Tuning a helical minibinder against indole-3-glycerol-phosphate synthase

The surface covered by this binder ran from the end of a helix, through a loop, into a strand of indole-3-glycerol-phosphate synthase from an unclassified Sulfurospirillum. It offered acidic side chains, an exposed leucine and backbone groups available for hydrogen bonding.

The target sequence, possibly a single domain of the enzyme: MIILGHKFFEHEKLYTVSSFEQIKNTPTNSTLLLNFQETDILNFIKDLKENSISFALEVQSIKELIFANSFGAKFILIEEFLAIDAQKIANEYLFDSKILVKINSEEEIEKFALLGIDGVVFNEAIC

The starting 63-residue minibinder: SPERIVALIQRMLARLARIPPGSPAYAEILAMIERAIEMFEGGEPEEEVEAQIQQVQRALRRQ

Here is the predicted structure of the unmutated complex.
């Protein structure tokens, strides 16, 4: 299970950006965090891929999840209400992208581990 | 359905081809796929075959 942003583990941080210009303010070789619903997101993803920059995508639907995997997102961040369906689809279609559920407390780690979710992310990992 | 199970097995075999054939992971996952095929051809209940397939899917996604 992947766990991002917990104080007991050294983990990569996800750096929120909405434009190519904002990348200069992020650590070298960091994973960027994009929101699927941002304006002009497809062109931004294309630029990231051309430059071999790792990115995560926050999505709000199964449709967006499917597109996020096709775009080559390293991580797909979701809310809890999508977790069961998202993980089922990711397993059935053998996604390369890992599914991360956004959580607020340590008690949720066991819950999603028992559900077989790829991982979880605390807000502390989101910069 | 039997058609869905065949499609899942074909997808798992296609994904296995991305793993180096000499690796321990390749041998382990191939054996798991072969067990799923044996269960399917042997007439095991579809939910038992699907449970084995789910284990293979999880193993492949850890690679």
């Amino acid at each position: 299970m992947i766990i991002l942003g917990h104080k007991f583990f050294e983990h990569e941080k996800l750096y929120t950006v909405s434009s190519f210009e904002q990348i200069k303010n992020t650590p070298t070789n960091s994973t960027l965090l994009l929101n699927f619903q941002e304006t002009d997101i497809l062109n931004f993803i294309k630029d990231l891929k051309e430059n071999s920059i790792s990115f995560a995508l926050e999505v709000q639907s199964i449709k967006e999840l499917i597109f996020a995997n096709s775009f080559g997102a390293k991580f797909i961040l979701i809310e809890e209400f999508l977790a069961i369906d998202a993980q089922k689809i990711a397993n059935e279609y053998l996604f390369d992208s890992k599914i991360l559920v956004k959580i607020n407390s340590e008690e949720e780690i066991e819950k999603f581990a028992l559900l077989g979710i790829d991982g979880v992310v605390f807000n502390e990992a989101i910069c | 359905s039997p058609e869905r199970i065949v499609a899942l097995i074909q997808r798992m075999l296609a994904r296995l081809a991305r793993i180096p054939p000499g690796s321990p992971a390749y041998a382990e996952i191939l054996a798991m796929i072969e067990r799923a095929i044996e269960m399917f051809e042997g007439g095991e209940p579809e939910e038992e075959v699907e449970a084995q397939i789910q284990q293979v899917q999880r193993a492949l996604r850890r690679q």

All structures and binding effects here were computed from models, and none was measured.

At the start, binder helix 1 lay along target Glu92, Tyr93, Leu94 and Asp96, while helix 3 met target residues from Ala90 to Lys98, plus Asp118. Each variant was made from and compared with the incumbent, the best design up to that point.

1. Proline went in place of binder Gln55, a helix 3 residue with no lasting target contact. The variant ranked better and became the incumbent. Pro55 also stayed off the target, but binder Gln57 gained a hydrogen bond to the backbone of target Asn91, and binder Arg11 lost contact with target Leu94. Proline tends to bend helices, so it may have repositioned its neighbours.

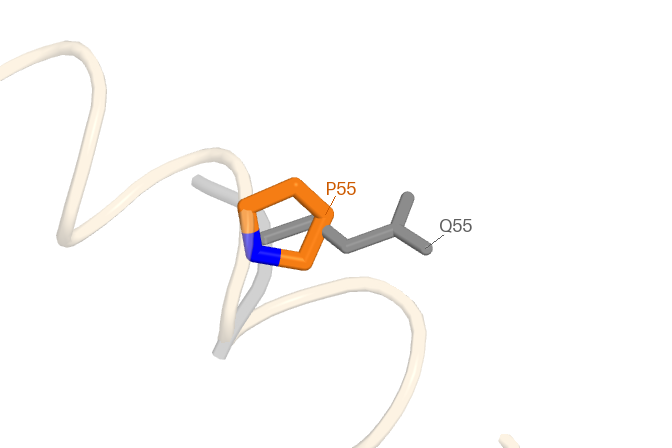
Proline in place of Gln55, with no target residue near enough to draw; close-ups show old side chains in gray, new ones in orange and target residues in blue. Only one of the repeated predictions is pictured each time, with dashes for its possible hydrogen bonds; some don't hold up in repeat predictions, and the text doesn't count them.

2. This variant had glutamine in place of Leu8, which rested against target Glu92 from helix 1, and leucine in place of Gln54, which made no regular contact from helix 3. The pair was predicted to be advantageous and was carried forward. Gln8 kept the contact with Glu92 and added a hydrogen bond, while Leu54 settled against target Asn91, although binder Gln57 lost its recent hydrogen bond. An amide plausibly suited a carboxylate better than leucine had, but either substitution could have supplied the gain.

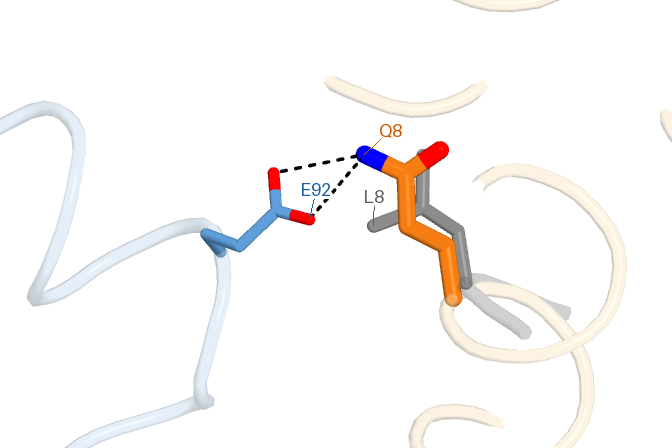
Glutamine in place of Leu8, beside target Glu92.

3. Threonine was tried in place of Gln8, which lay against target Glu92 and hydrogen-bonded to it. It ranked worse, so glutamine stayed. Thr8 only grazed Glu92, suggesting that a polar group here also needed enough length to reach its partner.

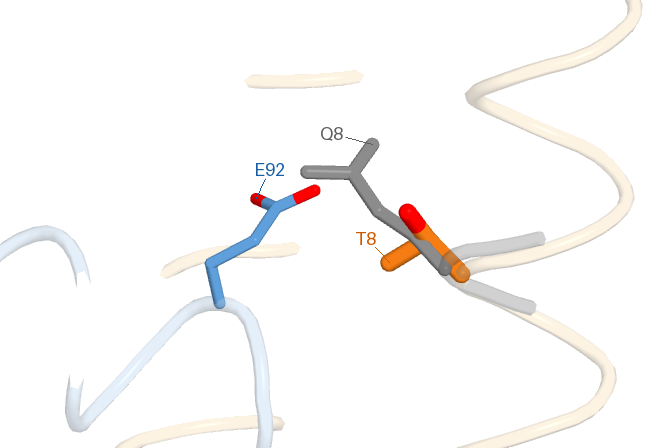
Threonine in place of Gln8, beside target Glu92.

4. In binder helix 2, alanine went in place of Glu41, which had no consistent target contact. The substitution was expected to hurt and was dropped. Ala41 made none either, so the contacts did not explain the result.

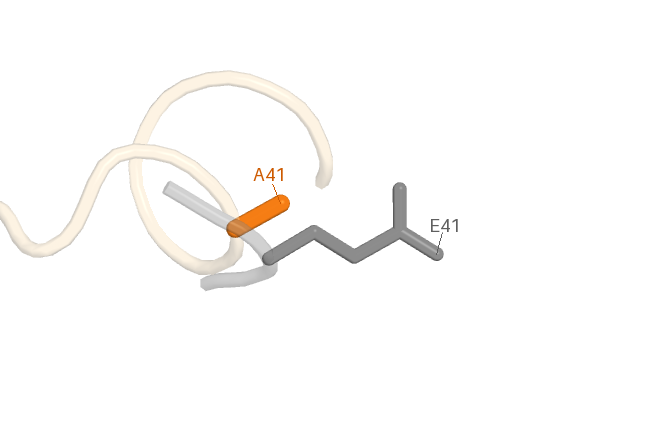
Alanine in place of Glu41, with no target residue close enough to show.

5. Alanine in place of Arg18, asparagine in place of Gln57 and serine in place of Arg58 came together. Arg18 had formed a salt bridge with target Asp96, Gln57 had leaned on target Asn91 and Leu94, and Arg58 had brushed target Asn91, Leu115 and Gly116. The combination ranked far worse, and the binder could not be placed reliably. Losing the salt bridge or shortening residue 57 might have been responsible, but the effects could not be separated.

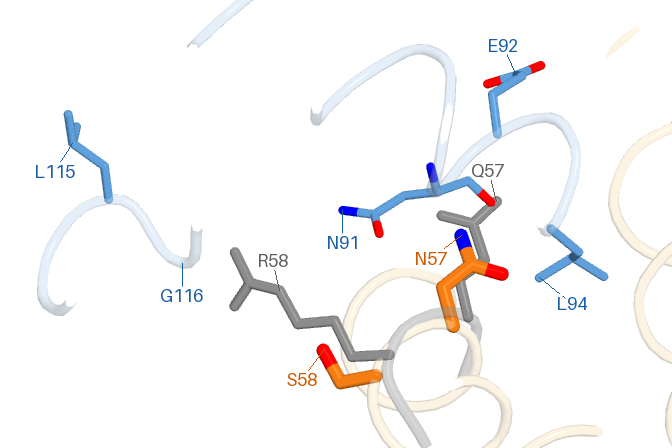
Asparagine in place of Gln57 and serine in place of Arg58, laid onto the earlier pose near target Asn91, Glu92, Leu94, Leu115 and Gly116.

6. Glutamate was put in place of Arg4, a helix 1 residue salt-bridged to target Glu92. This was predicted to be damaging. Glu4 found no steady partner, binder Gln8 lost its hold on Glu92, and binder Arg11 lost the salt bridge it had by then formed there. Binder Arg15 did gain a hydrogen bond to the backbone of target Leu94. Repulsion between the carboxylates probably unsettled the whole cluster around Glu92.

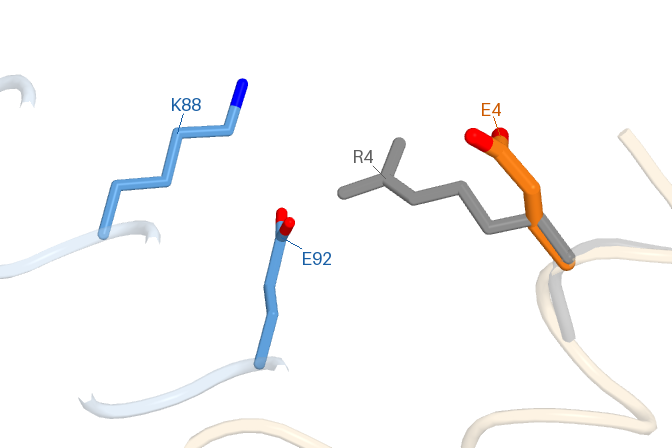
Glutamate in place of Arg4, with target Lys88 and Glu92.

7. Glycine in place of Arg11 was paired with tryptophan in place of Gln57. Arg11 had engaged both the backbone and the carboxylate of target Glu92 while lying against target Tyr93, and Gln57 had contacted target Asn91 and Leu94. The pair was expected to hurt badly, and no dependable pose emerged. Glycine removes the side chain and favors helices poorly, while tryptophan may have been too bulky, so either could have been at fault.

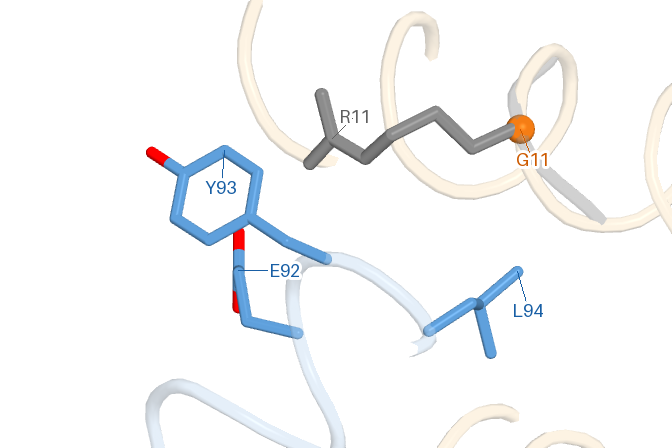
Glycine in place of Arg11, laid onto the earlier pose with target Glu92, Tyr93 and Leu94.

8. Phenylalanine went in place of Met12, which only just reached target Leu94 from helix 1. The variant ranked far worse. Phe12 pressed against Leu94, and binder Gln8 and Arg15 gained hydrogen bonds to the target backbone. However, target Glu92 lost its packing with Gln8 and its salt bridge with binder Arg11, and binder Leu54 came off target Asn91. The rigid ring seemed to make its own contact by shifting the rest of the interface.

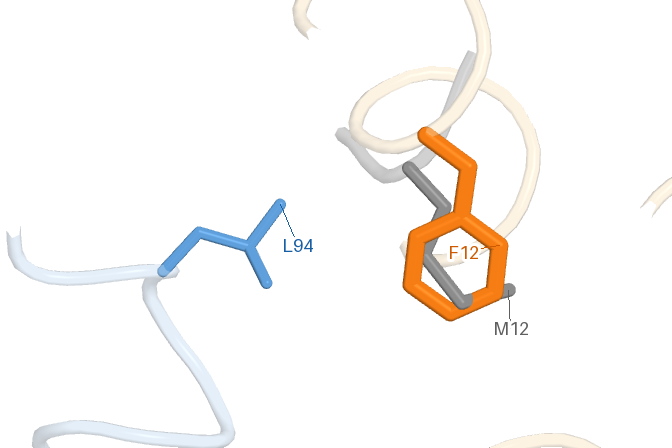
Phenylalanine in place of Met12, beside target Leu94.

9. Here the binder carried valine in place of Arg11, the partner of target Glu92 and Tyr93, and histidine in place of Leu54, which sat against target Asn91. The result was predicted to be strongly damaging, with no trustworthy placement. Valine could not reproduce arginine's charge or reach, a possible cause shared with the earlier glycine variant, although neither variant changed position 11 alone.

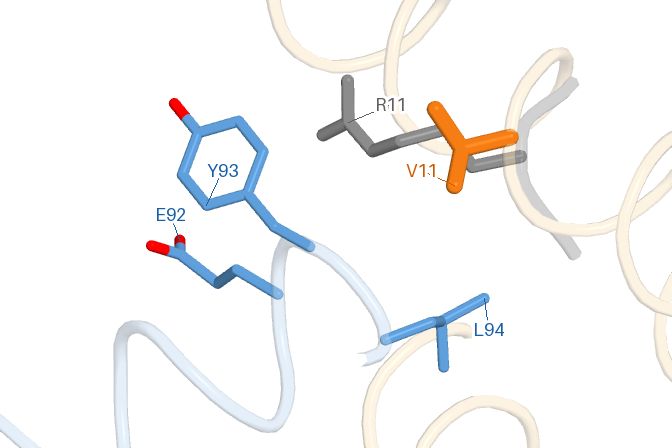
Valine in place of Arg11, with target Glu92, Tyr93 and Leu94.

10. Lysine was tested in place of Arg61, near the end of helix 3. On the target, this arginine had hydrogen-bonded to Asn91 and the backbones of Ala90, Phe95 and Ser97, rested against Ala90 and Leu94, and formed a salt bridge with Asp118. Its own backbone had bonded to target Lys98, despite their like charges. The variant ranked far worse, and its pose was uncertain. Since lysine kept the positive charge, the site probably depended on arginine's flat guanidinium group, which spreads hydrogen-bond donors more widely than an amine can.

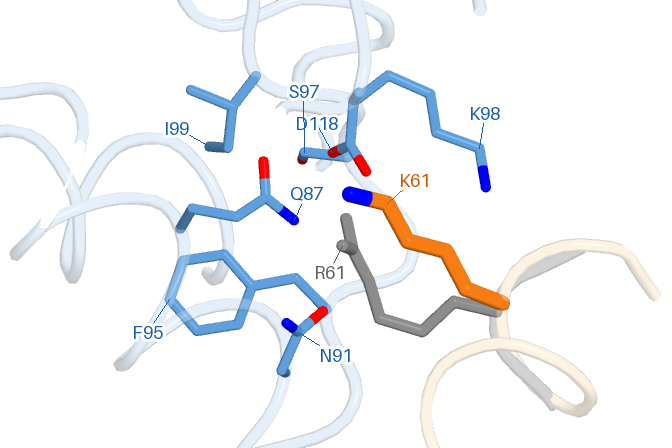
Lysine in place of Arg61, laid onto the earlier pose among target residues including Asn91, Phe95, Ser97, Lys98 and Asp118.

11. This variant combined valine in place of Arg15, asparagine in place of Arg58 and tyrosine in place of Arg62. Arg15 had lain against target Leu94, whereas Arg58 had skimmed target Asn91, Leu115 and Gly116, and Arg62 had grazed target Lys98. Together they were expected to hurt greatly, and no convincing complex was obtained. Reduced cover over Leu94 or the loss of positive charge near an acidic surface could have contributed.

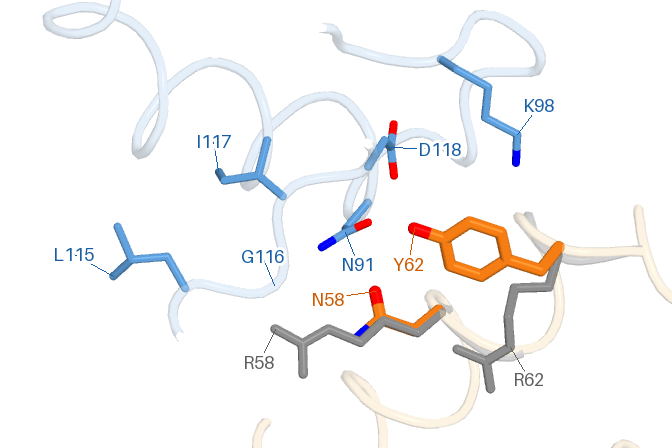
Asparagine in place of Arg58 and tyrosine in place of Arg62, laid onto the earlier pose near target Asn91, Lys98 and Leu115 through Asp118.

12. Leucine went in place of Met12, serine in place of Leu54 and threonine in place of Gln57. Met12 had lightly touched target Leu94, Leu54 had contacted target Asn91, and Gln57 had met both. The set ranked far worse. Leu12 now sat against Leu94 and Thr57 kept both partners, but Ser54 lost Asn91. Binder Gln8 switched its hydrogen bond to the backbone of target Glu92, binder Leu60 left Leu94, and binder Arg61 lost its bond to target Ala90. Smaller side chains may have loosened helix 3, though position 12 could also have mattered.

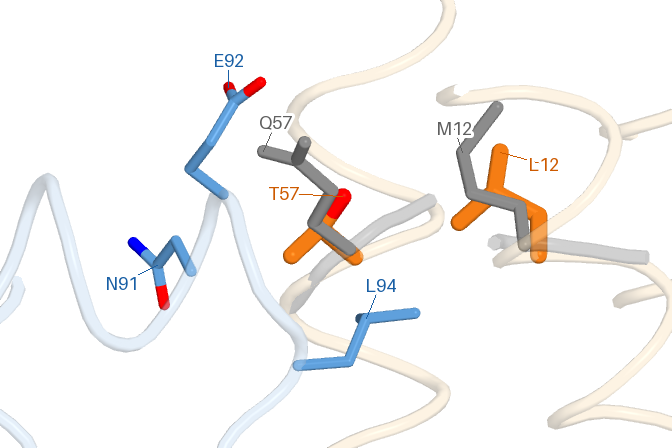
Threonine in place of Gln57 and leucine in place of Met12, with target Asn91, Glu92 and Leu94.

13. Aspartate in place of Pro2 and glutamate in place of Gln10, both in helix 1, accompanied glutamine in place of Glu50 in helix 3. None of the old residues had a persistent target contact. The variant was predicted to be advantageous and became the incumbent. The new residues likewise stayed off the target, leaving the gain unexplained by contacts. Acidic residues near a helix's start can stabilize it, but that remained conjecture here, and no substitution was isolated.

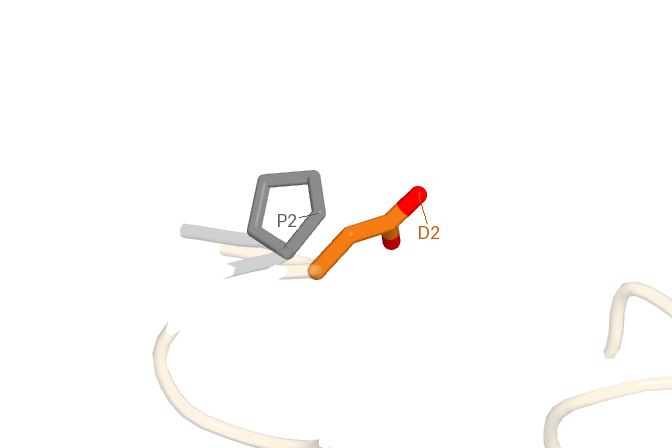
Aspartate in place of Pro2, with no target residue within drawing range.

14. Glutamate was introduced in place of Leu54, which lay against target Asn91. It ranked worse, and leucine was retained. Glu54 had no stable target contact, although binder Arg61 gained packing against Asn91. Glutamine and serine had also failed to hold that contact from position 54, suggesting that a sizeable nonpolar side chain fitted better.

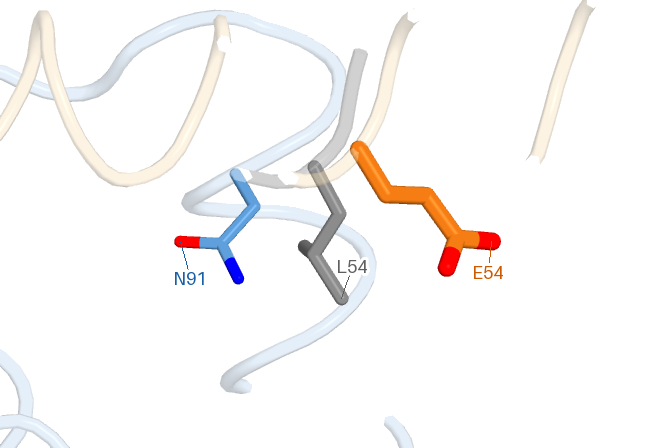
Glutamate in place of Leu54, beside target Asn91.

15. Glutamate in place of Arg4 returned, now with glycine in place of Arg61. Arg4 had paired with target Glu92, and Arg61 had bonded to the target backbone, Asn91 and Asp118. The combination was predicted to be severely damaging, and its position on the target was unresolved. The penalty exceeded that of Glu4 alone, consistent with an added cost from removing the Arg61 side chain.

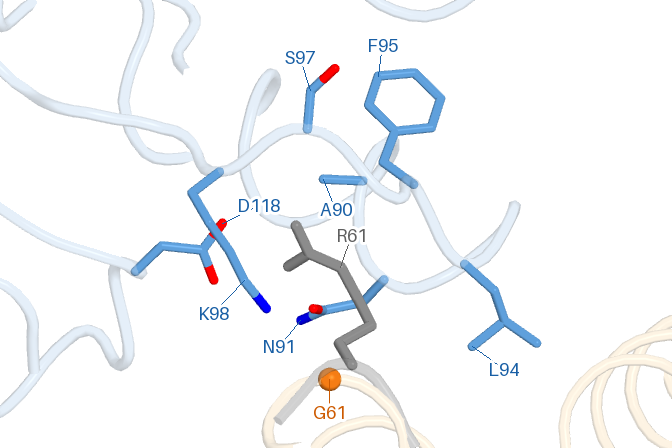
Glycine in place of Arg61, laid onto the earlier pose with target Ala90, Asn91, Leu94, Phe95, Ser97, Lys98 and Asp118.

16. The binder received alanine in place of Arg4, arginine in place of Gln8 and threonine in place of Arg62. Arg4 and Gln8 had both held target Glu92, while Arg62 had marginal contact with target Lys98. This variant ranked far worse. Arg8 lay against Glu92 and formed a salt bridge, and Thr62 still brushed Lys98, but Ala4 had no steady contact and binder Leu54 lost target Asn91. Relocating the salt bridge apparently did not make up for the accompanying losses.

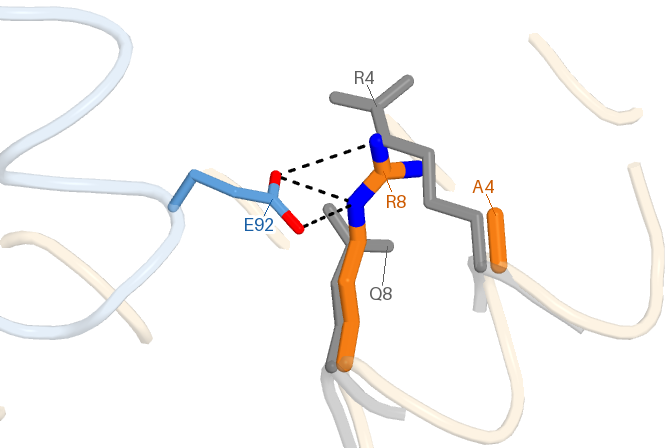
Arginine in place of Gln8 and alanine in place of Arg4, beside target Glu92.

The best design overall was variant 13, which carried Asp2, Gln8, Glu10, Gln50, Leu54 and Pro55. It ranked far better than the start, and its interface was predicted with confidence.

The final sequence: SDERIVAQIERMLARLARIPPGSPAYAEILAMIERAIEMFEGGEPEEEVQAQILPVQRALRRQ

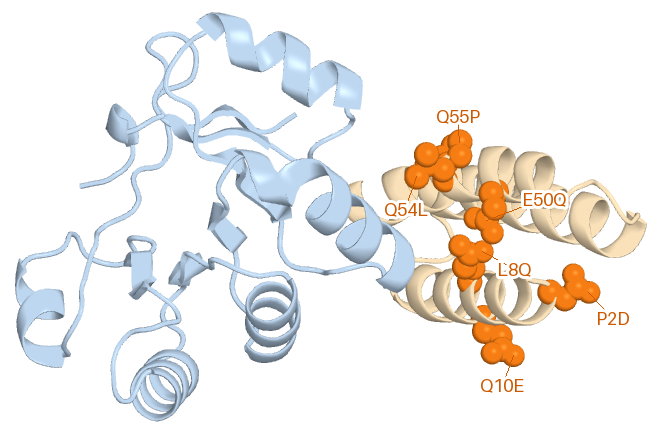
The whole final complex, with the target in pale blue, the binder in pale orange and side chains that differ from the start as orange spheres.

The predictions favored a binder that brought long, positively charged side chains to this acidic surface. The clearest preference was for arginine at binder position 61, bonding to the target backbone, Asn91 and Asp118, where even lysine fell far short. On helix 1, they favored Arg4, Gln8 and Arg11 around target Glu92, with Arg18 paired to target Asp96. Binder Arg15, Gln57 and Leu60 covered target Leu94, and nonpolar Leu54 lay against target Asn91. Support for positions 11, 15, 18 and 57 came only from combined substitutions, and position 60 was never varied.

The predictions disfavored an acid at binder position 4 or 54, a short side chain such as threonine at 8, a phenyl ring at 12 and, for unclear reasons, alanine at 41. A new contact was not expected to help when it came at the expense of the network around target Asn91 and Glu92.